# Editing a minibinder against a bacterial aminopeptidase

The target is an aminopeptidase from Gammaproteobacteria, possibly just one domain of it: MKSPAKARKDKEKVIDEVWTDERIKEFLGTITPSQAGTKFPGDHDFYVLLRAYQAMRLEDFEKFLGYFKDDGGNLEARNGRDQTLKSFIRSHRKSQPFIDALDSAIAN

The starting binder has 76 residues: GEEIVLIFEDDDYYYYAVIDENGNIYARVKSKKDDSYSEDYTEEEFRKEFSKYYDEDYVDSIWELVEILYEYVKSQ

Predicted complex (target, then binder):
């Protein structure tokens, strides 16, 4: 049997959900595979950023980046292919506003 | 033997890269709802099944993480 039980389709399915700052900040504490003593390569902060990107609509992601920066997070963290999040998502169809948010956070 | 490595997690699933003894790569998924494991998906099977529920970019991201693990293991 190769069927998932249930899944969220994409970010757009939750566009009317209001996220609290507290919920957004919970992503700062994401436990990533690279921390769990596994073989998975790359910087912890890359996978924190990736999870936030995958889970958040743009407005929440923008707030998250502010909190992430204030917490000392590395916006240019790299995965095992030496890609930043910006590089990793560049080919994604709907990524441009998120790339702009990353660029803005890096510049400020 | 078989290598099984956690590569990603969302609210619904744990996602694993699986590398068998012959060097073939698969994805295996564990439901957080009932702790059940899927069978092992090839790339084609994973994309076909998960595109029913996730957009293409989401599915691409997860498979790229499978590839990152494979490349890492191969380089060791």

The site centers on the target's F40, L50 and F88, with polar Q54 and H92 alongside and positively charged K39, R51, R81 and R93 around them. The binder covers it with its first strand and second helix, and also meets the target's N-terminal tail.

All structures and outcomes here come from computation, and none has been measured. Each trial edits the best design so far, called the parent, and is compared with it. Edits always name binder residues.

## Trial 1: D40P

The binder's D40 sits in a loop, with no consistent contact with the target. With proline there, the design ranks about level with the parent, which stays. P40 makes a backbone hydrogen bond to the target's K2, apparently of little value.

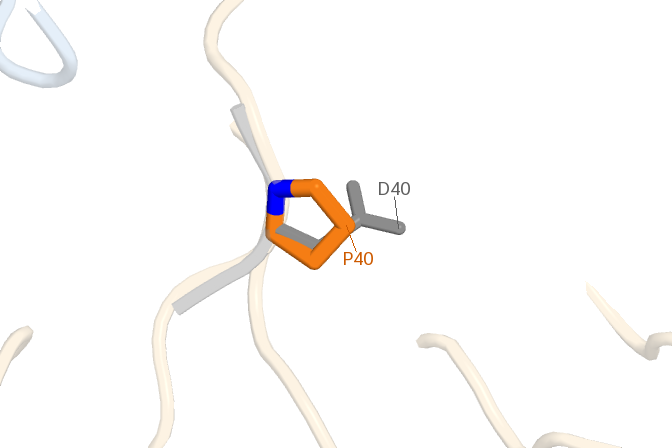
D40P has no target residue near enough to draw; close-ups show the old side chain in gray, the new in orange and target residues in blue. These views use one predicted model apiece and draw its polar contacts as dashes; the text goes by what most predictions agree on, which may be fewer bonds.

## Trial 2: D12Q

D12, in another binder loop, only grazes the target's K6, A7 and R8. The prediction is essentially unchanged, so the edit is set aside. Glutamine brushes the same residues, suggesting that charge matters little at such a loose contact.

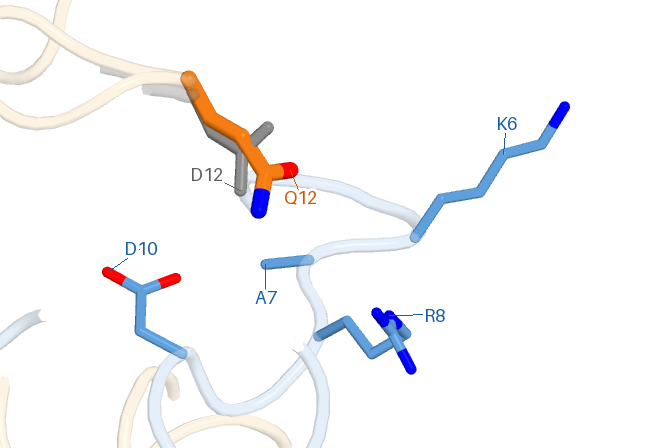
D12Q beside the target's K6, A7, R8 and D10.

## Trial 3: D10G, D40A, S61N

The binder's D10, on strand 1, skims the target's R51, and D40 has no regular partner. S61, on helix 2, hydrogen-bonds to the target's Q54 and H92 and rests against F88.

This design ranks lower and is dropped. N61 keeps serine's partners, while G10 and A40 make no lasting contact. The contacts explain little here, though glycine may loosen the strand.

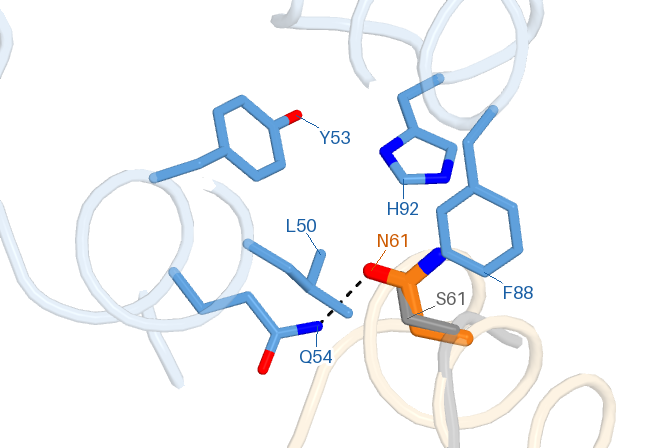
S61N among the target's L50, Y53, Q54, F88 and H92.

## Trial 4: Y13I, I68V, E71G

On strand 2, Y13 lies against the target's P4 and A7 and hydrogen-bonds to the A5 backbone. On helix 2, I68 nestles among the target's F40, P41, N79, G80 and R81, and E71 forms a salt bridge with R81.

The trio comes out far behind in the prediction. I13 and G71 lose hold of the target, and the smaller V68 no longer reaches P41 or N79. Each edit removes something, so any could contribute.

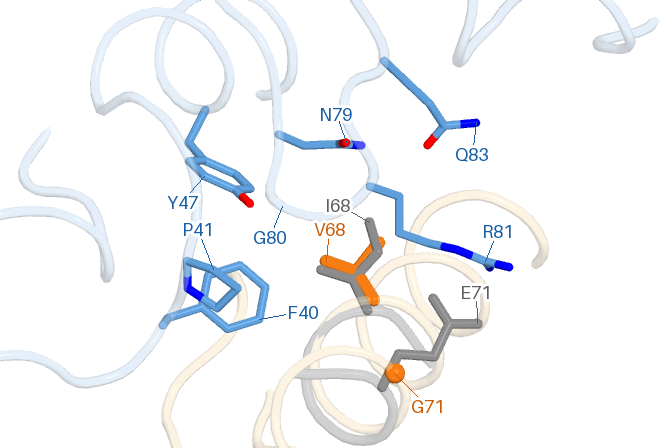
I68V and E71G near the target's F40, P41, N79, G80 and R81.

## Trial 5: Y58F, I68L, Y72E

All three sit on helix 2. Y58 leans on the target's Q54, I68 fills the spot between F40 and R81, and Y72 covers K39 and P41.

The parent stays, as the variant ranks lower. F58 still meets Q54, but L68 loses P41, and E72 loses K39 despite their opposite charges. A poorer fit around these residues is a plausible cause.

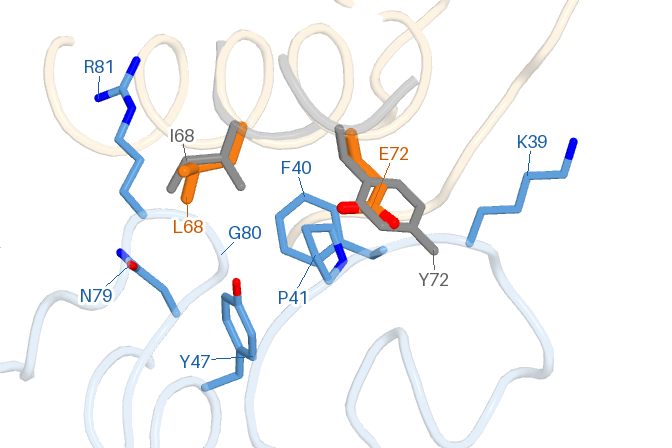
I68L and Y72E by the target's K39, F40, P41 and R81.

## Trial 6: D40S

The binder's loop residue D40, which has no regular partner, now becomes serine. The ranking hardly moves, and the parent is kept. Like proline, serine gains a backbone hydrogen bond to the target's K2, so this position seems tolerant.

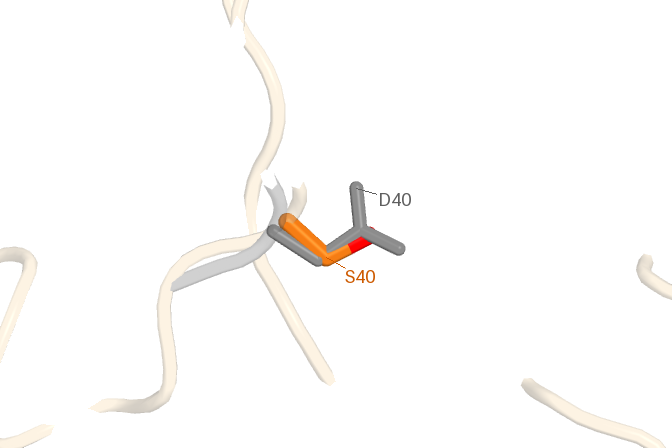
D40S, with no target residue close enough to show.

## Trial 7: D57K, E64Q, E71R

Three acids on helix 2 change. D57 touches the target's H92 and hydrogen-bonds to the R93 backbone, E64 rests on F88, and E71 pairs with R81.

The result ranks far lower, and the binder settles in a different position. K57 moves to the target's Y53, Q54 and M56, Q64 adds a hydrogen bond to R81, and R71 puts a positive charge beside that same arginine. The added positive charges probably suit this basic surface poorly, though neither is tested alone.

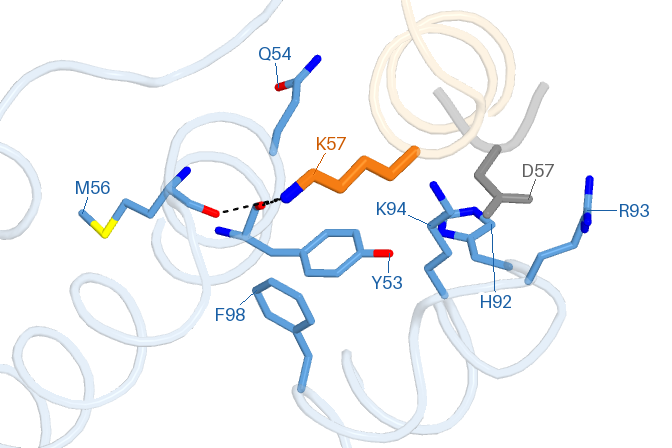
D57K with the target's Y53, Q54, M56, H92 and R93.

## Trial 8: Y54F, E64D, L65F

The binder's loop residue Y54 touches the target's A7 and R8. On helix 2, E64 meets F88, and L65 sits among F40, L50 and F88.

This combination falls far behind in the prediction. It cannot be placed on the target with confidence, so there are no new contacts to read. Phenylalanine may crowd the hydrophobic center, but that is a guess.

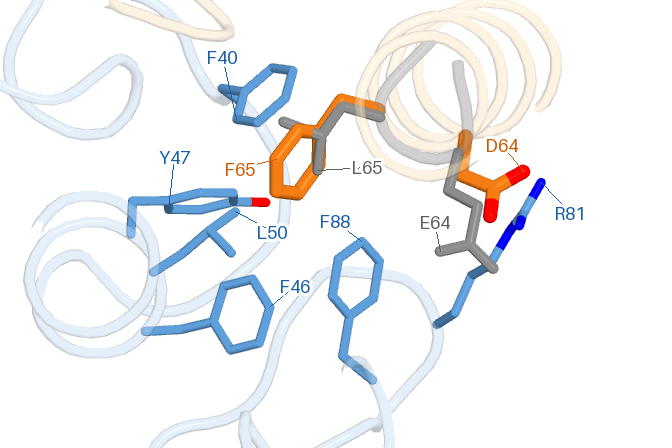
L65F and E64D near the target's F40, L50, R81 and F88.

## Trial 9: E71D

This edit shortens the helix 2 acid that pairs with the target's R81. The design ranks about the same, leaving the parent in place. D71 keeps the salt bridge, so either length of acid appears to serve.

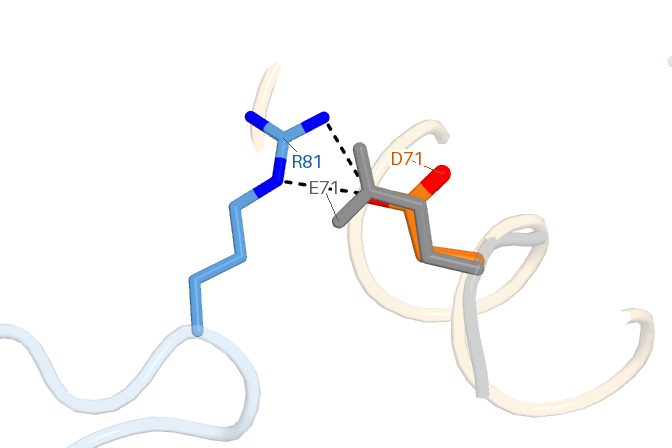
E71D next to the target's R81.

## Trial 10: D55V

The binder's D55 lies in the loop just before helix 2, close to the like-charged D10 of the target.

Valine sends the design far lower in the ranking. The charge clash is gone, but V55 has no stable partner and the binder moves on the target. Small polar side chains often cap the start of a helix, which valine cannot do, so the cost may lie in the binder's own shape.

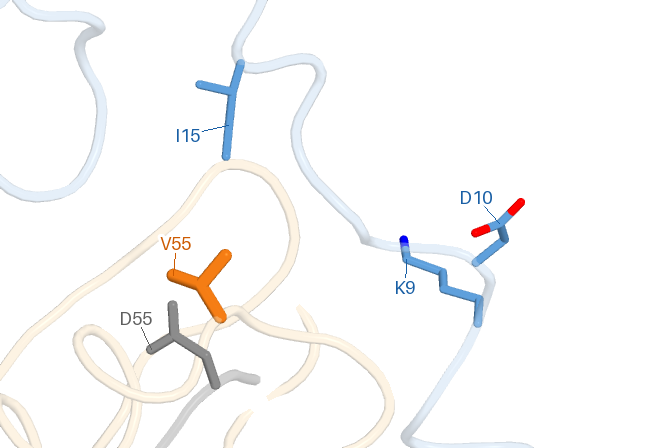
D55V near the target's K9, D10 and I15.

## Trial 11: I7Y, E49D, Y53F

I7, on strand 1, touches the target's F40. On helix 1, E49 meets the target's P4, while the binder's Y53 lies against A7 and shares a backbone hydrogen bond with K9.

The design comes out far behind in the prediction. Y7 still reaches F40, but D49 only skims K2 and S3, and F53 trades its partners for K6. The binder's F8 also loses the target's L50, so the disturbance seems to extend beyond the tail.

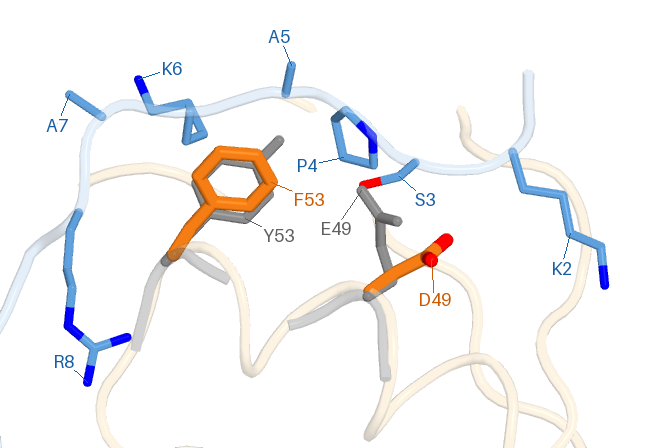
Y53F and E49D along the target's tail, from K2 to R8.

## Trial 12: L65M

L65 points from helix 2 into the target's F40, L50 and F88. Methionine ranks lower and is not kept.

M65 holds F40 and L50 but exchanges F88 for Y47, and the binder's S61 loses its hydrogen bond to H92. Both side chains are hydrophobic, so the likely difference is shape, with compact, branched leucine fitting better than a long, flexible chain.

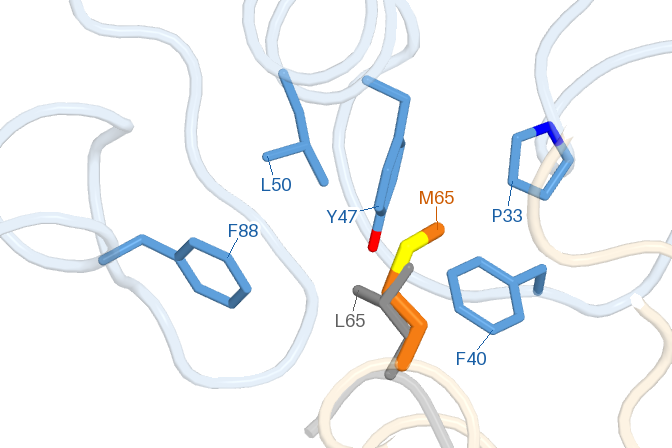
L65M among the target's F40, Y47, L50 and F88.

## Trial 13: E39W, Y53M, L65F

The binder's loop residue E39 grazes the target's M1 and K2. Its Y53 meets A7 and the K9 backbone, and L65 occupies the hydrophobic center.

Together the edits rank far lower. W39 lies along the target's K2, S3 and P4, and M53 touches A5, K6 and K9. F65 reaches Y47 instead of F88, and the binder's F8 loses L50. Extra contact with the tail apparently cannot offset a disturbed center.

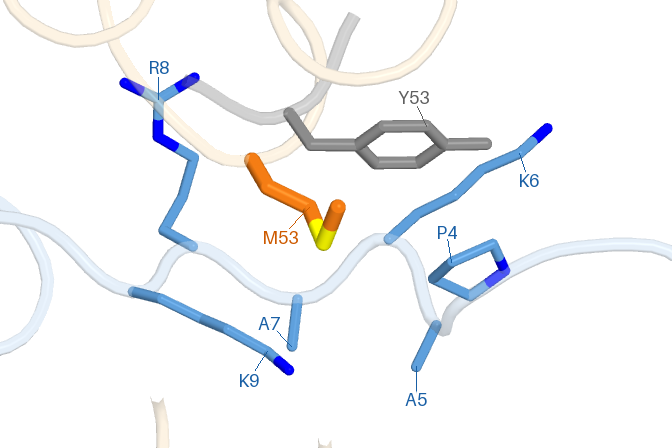
Y53M beside the target's A5, K6, A7 and K9.

## Trial 14: D57E

Early in helix 2, D57 touches the target's H92 and hydrogen-bonds to the R93 backbone. The longer acid comes out about even in the prediction, and the parent remains. E57 keeps H92 and swaps the backbone bond for a salt bridge with R93, seemingly a fair trade.

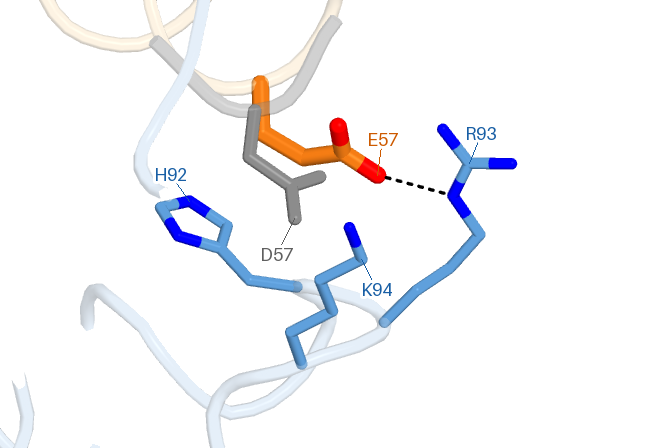
D57E with the target's H92, R93 and K94.

## Trial 15: E64Q

E64, midway along helix 2, rests against the target's F88. With glutamine, the design ranks higher and becomes the parent.

Q64 keeps F88 and hydrogen-bonds to R81. The binder's D55 and D57 gain salt bridges with R93, although D11 loses its bridge to R51 and L65 slips off F88. A neutral amide probably sits more comfortably than a charge against an aromatic ring. This edit was also in trial 7, which points to its companions as the trouble there.

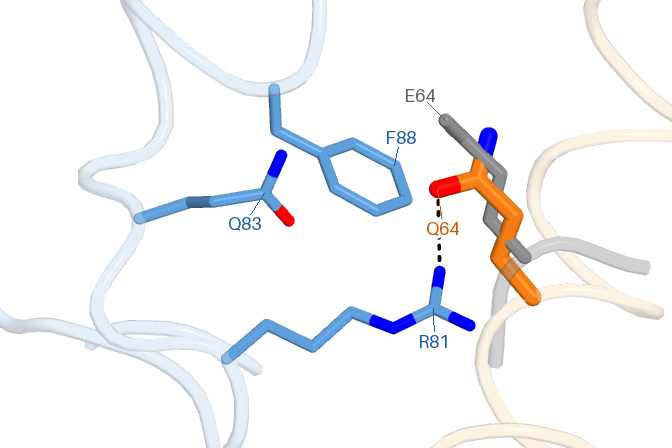
E64Q near the target's R81, Q83 and F88.

## Trial 16: I7T, E67Y, E71N

I7 touches the target's F40 from strand 1, and E67 and E71 both form salt bridges with R81 from helix 2.

This set ranks far lower, so the parent keeps E64Q alone. T7 still meets F40, but neither Y67 nor N71 engages the target. Leaving R81 without these acids is a likely cost, and polar threonine may also suit F40 less well.

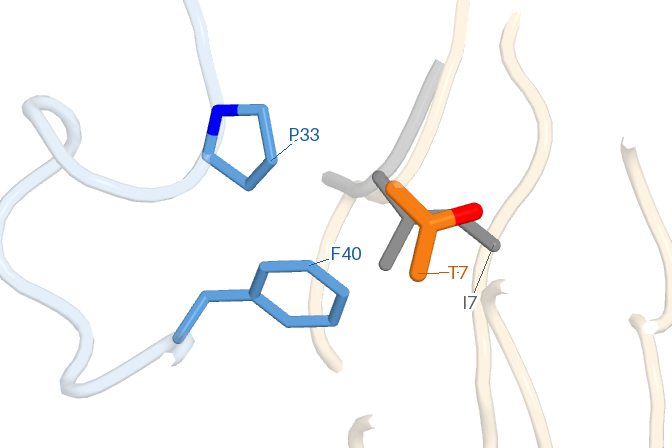
I7T by the target's P33 and F40.

## Trial 17: F8N, R47K, D55S

F8, on strand 1, lies against the target's L50, R51 and Q54. R47, on helix 1, has no regular partner, and the loop residue D55 pairs with the target's R93 in this parent.

The design comes out ahead in the prediction, and all three edits carry forward. N8 hydrogen-bonds to Q54, while K47 and S55 make no lasting contact. The binder's E56 and D57 now press against R93, and D57 bonds to the K94 backbone. Unlike valine, serine could still cap helix 2. No edit is isolated, so the credit cannot be assigned.

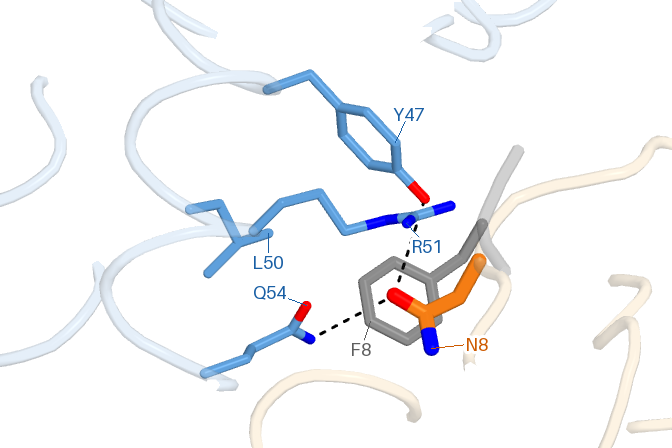
F8N facing the target's Y47, L50, R51 and Q54.

## Trial 18: D12E, K47R, Q64D

In this parent, D12 in its loop and K47 on helix 1 have no consistent partners. Q64 rests on the target's F88 and hydrogen-bonds to both its backbone and H92.

The variant ranks lower and is discarded. E12 grazes the target's K6, and R47 stays unengaged. D64 keeps F88 and pairs with R81, but loses glutamine's hydrogen bonds, and the binder's N8 lets go of Q54. This fits a preference for an amide at 64, without proving it.

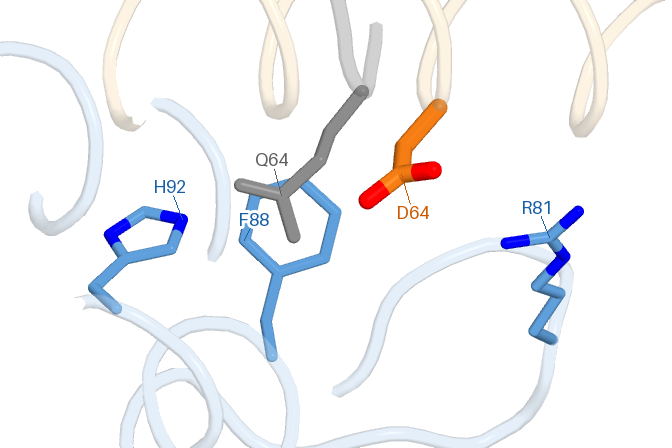
Q64D with the target's R81, F88 and H92.

## Trial 19: D20L, Y54L, Q64I

Neither D20, on strand 2, nor the loop residue Y54 regularly touches the target in this parent. Q64 bonds to the target's H92 and F88 backbone.

The design lands behind the parent in the prediction, with the binder repositioned. Both leucines remain out of contact. I64 touches F88 but its side chain cannot hydrogen-bond, and the link from the binder's N8 to Q54 is lost. Hydrophobic contact alone may be too little at 64.

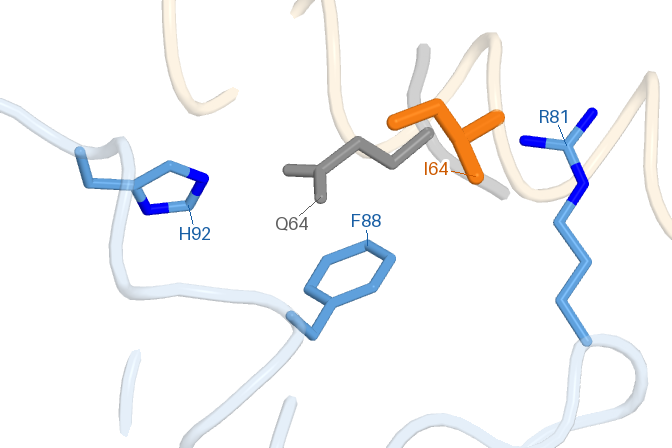
Q64I beside the target's R81, F88 and H92.

## The final design

The best design comes from trial 17 and carries F8N, R47K, D55S and E64Q. It ranks far higher than the start, and its interface is predicted with confidence.

Its sequence is: GEEIVLINEDDDYYYYAVIDENGNIYARVKSKKDDSYSEDYTEEEFKKEFSKYYSEDYVDSIWQLVEILYEYVKSQ

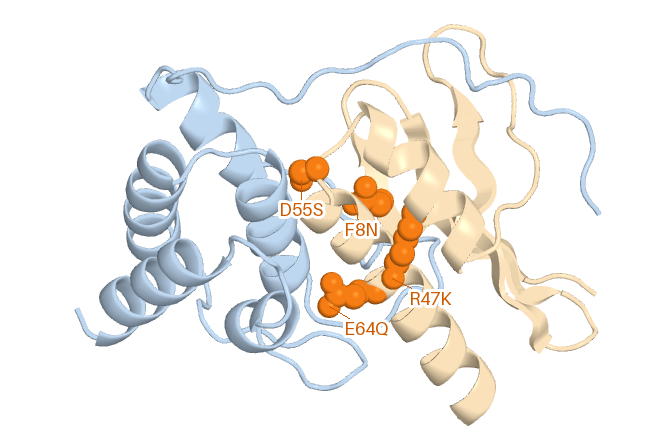
The final complex, with the target in pale blue, the binder in pale orange and side chains that differ from the start as orange spheres.

## What this target wants

The predictions favor a hydrophobic center of well-fitted, branched side chains. The binder's L65 and I68 carry it against the target's F40, L50 and F88, with V5, I7 and L69 also on F40, and Y72 on P41.

Beside that center, they favor neutral hydrogen bonders. Glutamine at 64, by the target's F88 and H92, is the only edit to improve the ranking by itself. The binder's S61 and N8 both bond to Q54, though N8 arrives with other edits.

Around the rim, acids meet the target's positive charges: E67 and E71 at R81, and E56, D57 and D60 at R93. Either acid serves at 57 and 71, and positions 12 and 40 tolerate the single edits tried.

The predictions argue against methionine at 65 and valine at 55, where a small polar residue seems preferable. With less certainty, since these edits come in groups, they also disfavor phenylalanine at 65, reshaping I68, positive charges at 57 and 71, and removing the acids that face the target's R81.